Interviewer: The starting design is a nanobody against an HK97 gp10 family phage protein from Pseudomonadota.

Target: MTNAIEQAVEAKRAFGKTVCQRISENIAKLGFSVQTGITLPDFEAAEFSLVTDPYSQSQDLVGYWYNTGKQRIGQIKFHGDGSFYAEYDVVQPHPSKKQFFVEAINAWGQQDNIKTEAKLLDIPQ

Starting design: QLQLVESGGGLVQAGGSMRLSCAASRNIHIAEMGWHRQAPGKQRELVAKIEYEGPSYADSVKGRFTISRDNTKNTVYLQMNSLKVEDTAVYYCAAWRSLRQEFYWGQGTQVTVSS

Predicted complex (target, then binder):
């Protein structure tokens, strides 16, 4: 029994992996690596569901990443119109900057136009 | 604690324009910012919101209001044109932090449209 979620995931797998690679590249550009203890986004590790958008009524494919404490550390969302949004947190002290860590890295756009943003942000209180 | 600091508001003639601003007190990630309003005796309603994917508007303000966001300053703006008496309300800034599942609200600013 292949359900609708598995079909939707398969349709987005290649693009989703590209998005994850772009997020990983941005993490690396900020000076983080697996040696600093972070987990990079792995498309296959996301837990997916289909969610009907209450405004557009389209079905969105939404995946979440969790840490070992079962807290959400990232999401990737594909809309029916071909747009997407992803968010991924690296919540730890920056290896070389004393004042900041990355709280969120974003990617968004359309199938052929991935925009990204990554910032060192305030430490949460 | 994240605080939203609103500015703008006041008294304006019908047909006029007004711009509201709202800035977050901290440099943190905020997935969605927007504006809600509450007229006397009415429930609070969404006016406009802006996510990374783009803006959304209530039907009653489409074509008259424009929301925009300065990503470098965590500041959202609401440009309100062709104001009507029916737009009179307290306008509240809102922010949504998606992974934290937290909403934050501003203190509200009064907008009064006189005929």
């Amino acid at each position: 029994m292949t359900n609708a979620i598995e079909q939707a995931v398969e349709a987005k797998r290649a693009f989703g992996k590209t998005v994850c690679q772009r997020i990983s590249e941005n993490i690396a550009k900020l000076g983080f690596s697996v040696q600093t203890g972070i987990t990079l986004p792995d498309f296959e590790a996301a837990e997916f569901s289909l969610v009907t958008d209450p405004y557009s009524q389209s079905q969105d494919l939404v995946g979440y990443w969790y840490n070992t404490g079962k807290q959400r550390i990232g999401q990737i969302k594909f809309h029916g119109d071909g747009s997407f949004y992803a968010e991924y947190d690296v919540v730890q002290p920056h290896p070389s900057k004393k004042q900041f860590f990355v709280e969120a890295i974003n990617a968004w756009g359309q199938q052929d136009n991935i925009k990204t943003e990554a910032k060192l942000l305030d430490i949460p209180q | 604690q994240l605080q939203l600091v609103e500015s703008g508001g006041g008294l304006v003639q019908a047909g006029g324009s007004m711009r509201l601003s709202c800035a977050a007190s901290r440099n943190i990630h905020i997935a969605e910012m927007g504006w809600h309003r509450q007229a006397p005796g009415k429930q609070r309603e969404l006016v406009a919101k802006i996510e990374y994917e783009g803006p959304s508007y209530a039907d009653s303000v489409k074509g008259r209001f424009t929301i925009s966001r300065d990503n470098t300053k965590n500041t959202v703006y609401l440009q309100m044109n062709s104001l009507k008496v029916e737009d009179t309300a307290v306008y509240y800034c809102a922010a949504w932090r998606s992974l934290r599942q937290e909403f934050y609200w501003g203190q509200g600013t009064q907008v009064t449209v006189s005929s």

How does it sit?

Designer: All three binding loops meet a surface made mostly of strands. With each chain numbered sequentially, not by an antibody scheme, H29 in CDR1 hydrogen-bonds to target Y85, E87 and N106. Y52 in CDR2 rests on target Y85, N106 and W108, and L99 in CDR3 lies against target I73 to Q75, E87 and D89. Every structure and change in binding here is computed, not measured.

Interviewer: What does G54R in CDR2 do?

Designer: It is predicted to be strongly beneficial and is kept. Glycine has no lasting contact, whereas arginine lies against target H79, forms a salt bridge with D81 and hydrogen-bonds to S83. Binder E51 and E53 gain contacts too, so the benefit may extend along the loop.

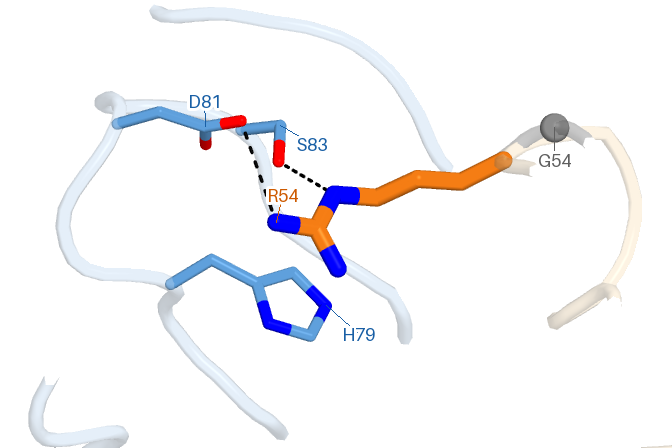
G54R beside target H79, D81 and S83, with the old residue gray, the new one orange and the target's residues blue. In every panel, a dashed line is a polar contact in that particular model; a bond that most other predictions lack is treated as absent in the text.

Interviewer: And E51M, in the same loop?

Designer: It ranks far worse than the best design so far. Methionine still touches target Y85 but loses glutamate's salt bridge to K77 and hydrogen bond to H79, which probably explains the drop.

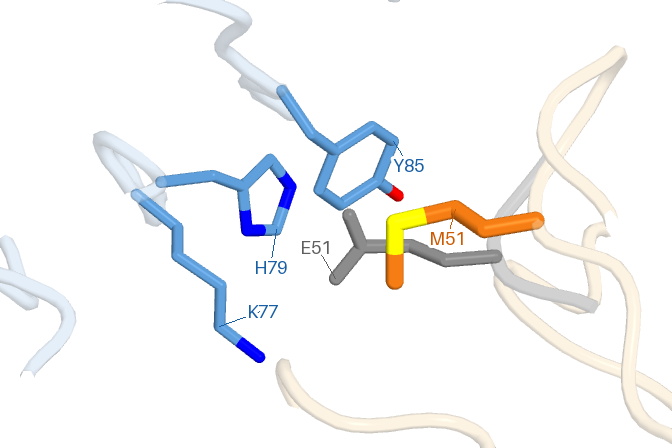
E51M with target K77, H79 and Y85.

Interviewer: What about Y52F next door?

Designer: It is predicted to be neutral, so tyrosine stays. Phenylalanine keeps the packing against target Y85, N106 and W108 but lacks the hydroxyl that bonds to E117. The ring seems to matter most, though new salt bridges from binder R97 to target E87 and D89 could mask a cost.

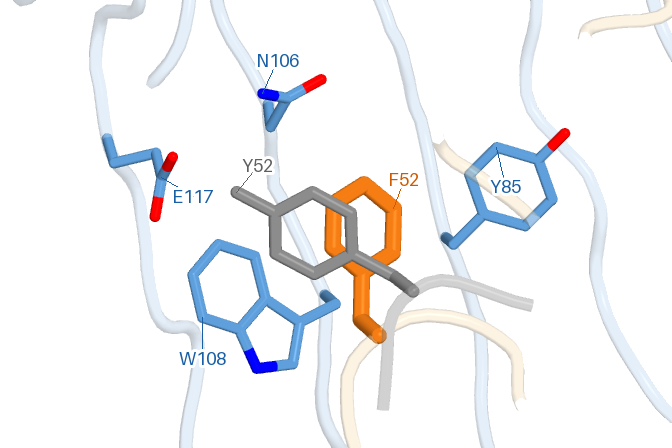
Y52F with target Y85, N106, W108 and E117.

Interviewer: How does H29N fare in CDR1?

Designer: This candidate is expected to be a stronger binder and becomes the best design so far. Like histidine, asparagine hydrogen-bonds to target E87 and N106 and touches A104. It also meets target L121, while binder N74 gains a bond to target K119. The smaller polar group may simply fit more comfortably.

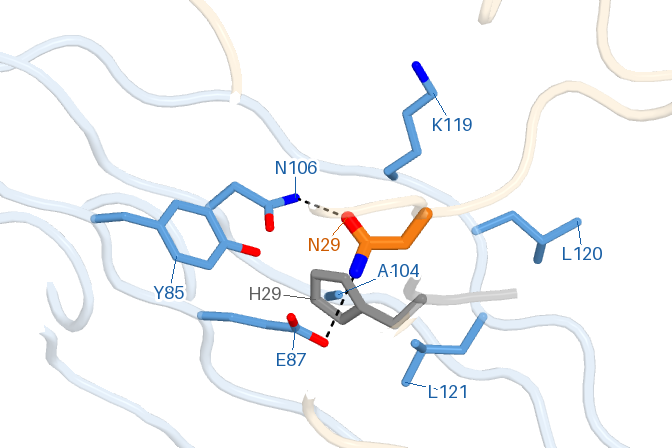
H29N among target residues including E87, A104, N106 and L121.

Interviewer: Suppose that position then takes N29F?

Designer: It ranks worse. Phenylalanine cannot hydrogen-bond to target E87 and N106, and leans on K119 instead. Binder Y52 also loses its bond to target E117, as do framework N71 and N74 to target K119.

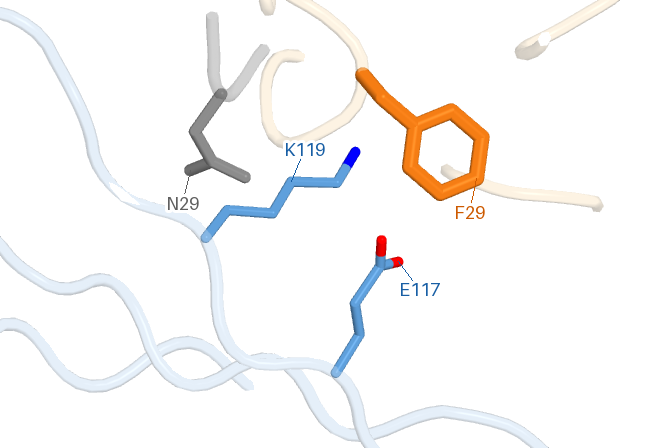
N29F near target E117 and K119, with the old binder laid onto the new pose.

Interviewer: What happens with R97L in CDR3?

Designer: The ranking is about level, and arginine stays. Neither residue holds a steady contact with the target, and nearby CDR1 trades some contacts for others.

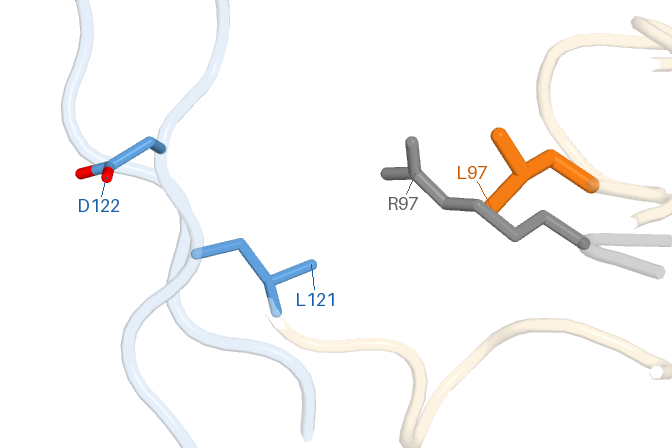
R97L with target L121 and D122.

Interviewer: And R100N, further along?

Designer: That mutation is predicted to be deleterious. Neither side chain engages the target consistently in this comparison, so the contacts leave the result unexplained.

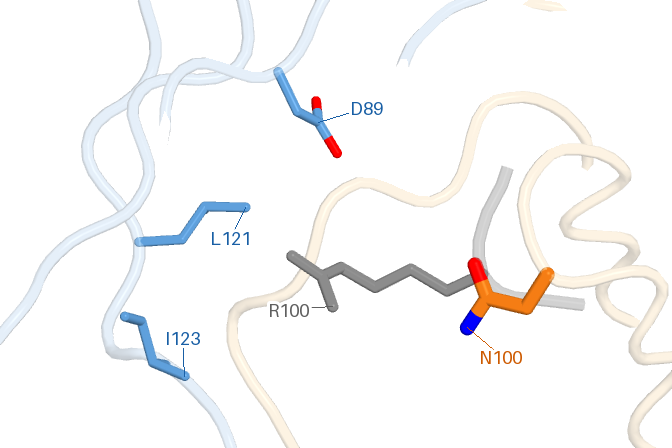
R100N with target D89, L121 and I123.

Interviewer: What does N27Q do in CDR1?

Designer: It is predicted to be neutral and is not kept. Asparagine only grazes target K119 and L120 here, and the longer glutamine adds just a brush with L121.

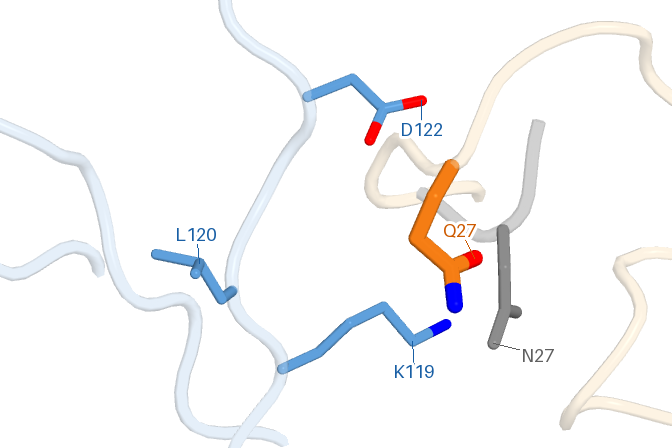
N27Q with target K119, L120 and D122.

Interviewer: How about N29Y?

Designer: A weaker binder is expected. Tyrosine rests on target K119, giving up the bonds to E87 and N106 and the packing against A104 and L121. Its ring is probably too bulky for the spot asparagine occupies.

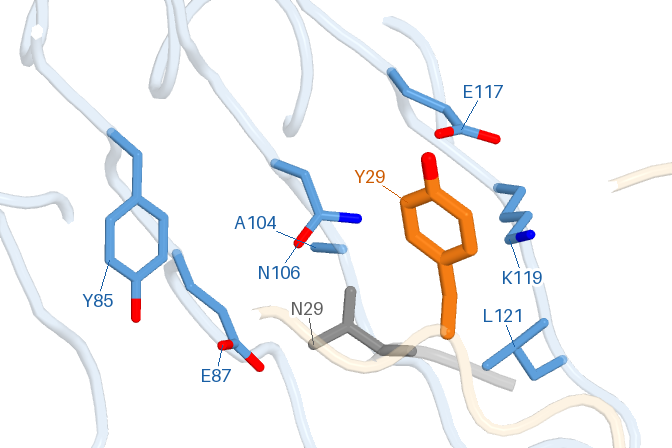
N29Y among target residues including E87, N106 and K119.

Interviewer: What comes of L99S in CDR3?

Designer: It ranks worse. Leucine spans target Y64, R72, I73, G74 and E87, while serine reaches only G74 and E87. A new backbone hydrogen bond to target E87 apparently cannot repay the lost packing, and the framework's bonds to target K119 disappear too.

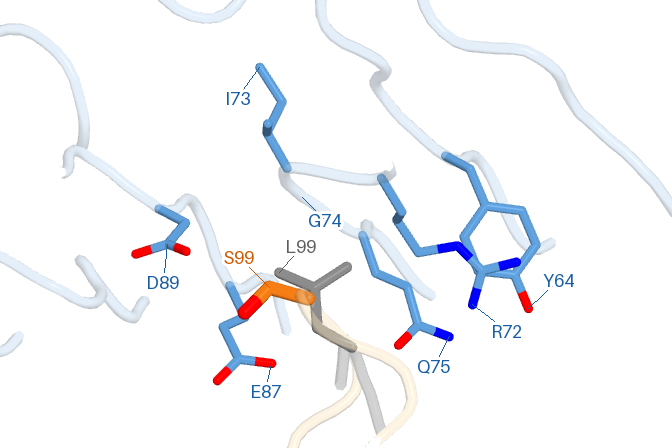
L99S among target residues including Y64, G74 and E87.

Interviewer: And E51I in CDR2?

Designer: It is predicted to be deleterious. Isoleucine keeps the contact with target Y85 but cannot bond to K77 or H79, and binder R54 loses its bond to target S83. Together with methionine, this suggests that nonpolar packing cannot replace the carboxylate.

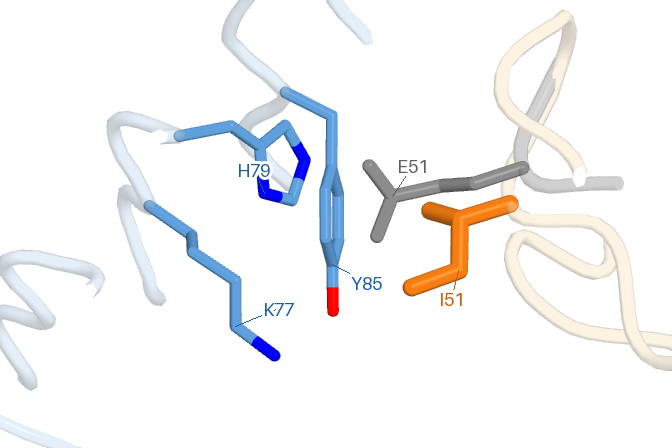
E51I with target K77, H79 and Y85.

Interviewer: Where does L99G rank?

Designer: Worse than the best design so far. Leucine's packing vanishes, the binder shifts on the target, and glycine makes backbone-to-backbone hydrogen bonds with target I73 and G74. Other contacts rearrange, with binder N29 losing its bond to target E87, so the cost may not be purely local.

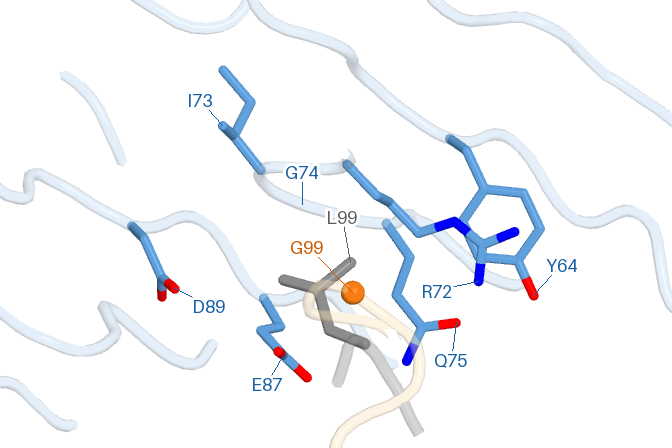
L99G among target residues including I73, G74 and E87.

Interviewer: What about S56H in the binder's CDR2?

Designer: It is predicted to be beneficial and is carried forward. Serine has no stable partner, while the larger histidine reaches the target's own S56. Framework H36 also settles against target Y55. The added packing on this target loop seems to outweigh binder E32 coming close to the like-charged target D53.

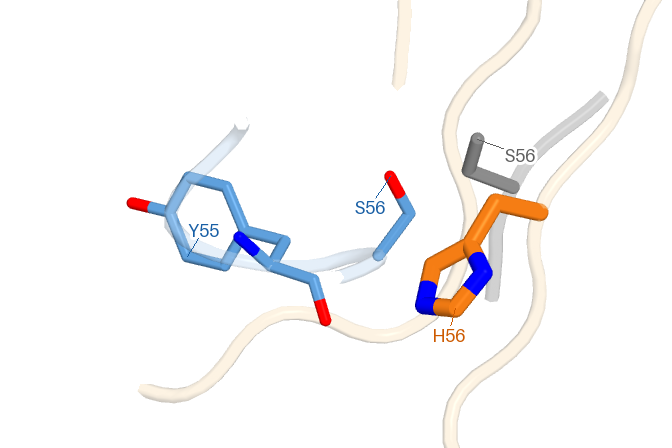
Binder S56H with target Y55 and S56.

Interviewer: How does R54S compare?

Designer: This candidate is expected to be a much weaker binder. Serine holds none of arginine's contacts with target H79, D81 and S83. As with glycine, the likely problem is a lack of both reach and positive charge.

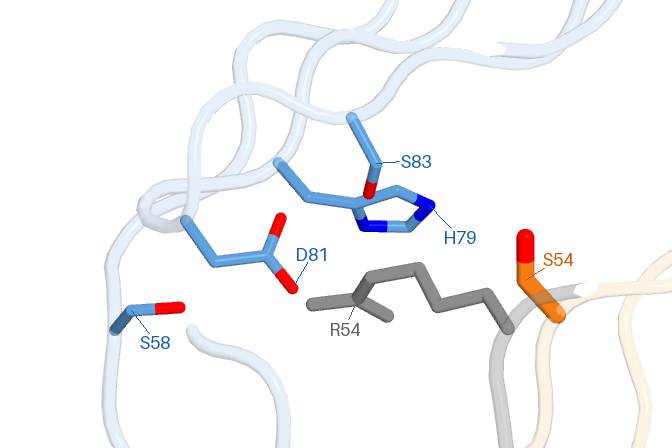
R54S with target S58, H79, D81 and S83.

Interviewer: And L99D in CDR3?

Designer: It ranks worse. Aspartate makes no lasting contact with the patch leucine covers. It is shorter, costly to bury and possibly repelled by target E87 and D89, though lost packing is the thread it shares with serine and glycine.

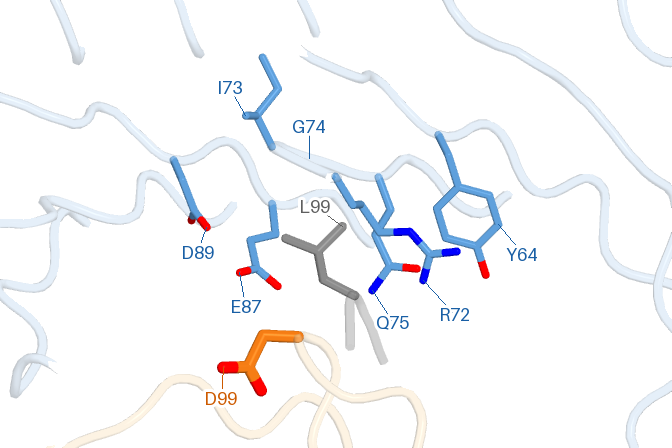
L99D among target residues including Y64, E87 and D89.

Interviewer: What does N29I do in CDR1?

Designer: It is predicted to be strongly deleterious. Isoleucine presses against target N106 and E117 but cannot make asparagine's hydrogen bonds. Binder N27 also loses its bonds to target L120 and D122 while gaining one to K119, so the disturbance appears to spread along the loop.

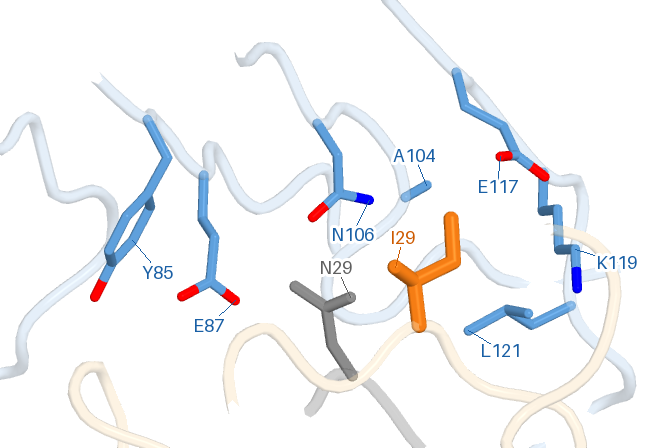
N29I among target residues including E87, N106 and E117.

Interviewer: And Y52W in CDR2?

Designer: It ranks about the same, so tyrosine remains. Tryptophan covers target Y85, N106 and W108 without tyrosine's bonds to N106 and E117. Like phenylalanine, it points to aromatic packing as this position's main job.

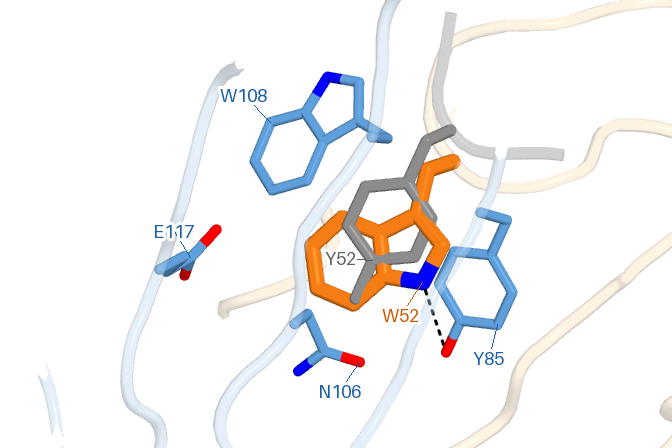
Y52W with target Y85, N106, W108 and E117.

Interviewer: Which candidate is best overall?

Designer: The one carrying G54R, H29N and S56H. It ranks far better than the start, and its interface is predicted with confidence.

Its sequence: QLQLVESGGGLVQAGGSMRLSCAASRNINIAEMGWHRQAPGKQRELVAKIEYERPHYADSVKGRFTISRDNTKNTVYLQMNSLKVEDTAVYYCAAWRSLRQEFYWGQGTQVTVSS

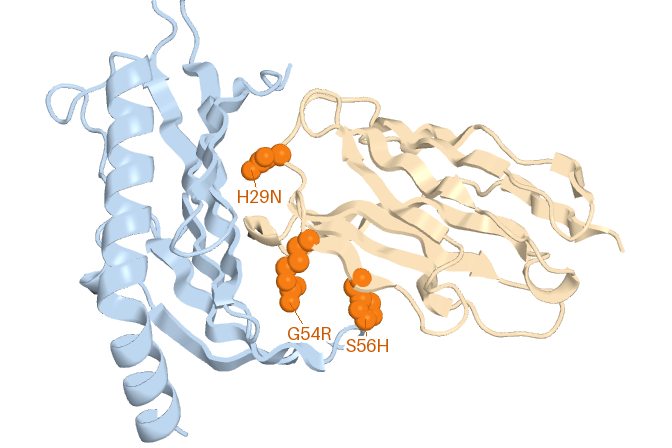
The whole final complex, with the target pale blue, the binder pale orange and the side chains changed by G54R, H29N and S56H as orange spheres.

Interviewer: So what does this target want from a binder?

Designer: The predictions favor complementary charges in CDR2: glutamate at 51 facing target K77, and arginine at 54 reaching target D81, both also engaging target H79. Position 52 accepts any of the three aromatic rings tried against target Y85 and W108, and histidine at 56 extends the contact to a target loop. Position 29 does best with a compact polar side chain, asparagine, bonding to target E87 and N106, and position 99 with leucine spread over the patch around target Y64 and I73. Arginine is preferred to asparagine at 100. In the final model it bonds to target D89 and the backbone of R72, although its own comparison shows no such contacts.

The predictions argue against nonpolar replacements at 51, tiny residues at 54, bulky or nonpolar ones at 29, and small or acidic ones at 99.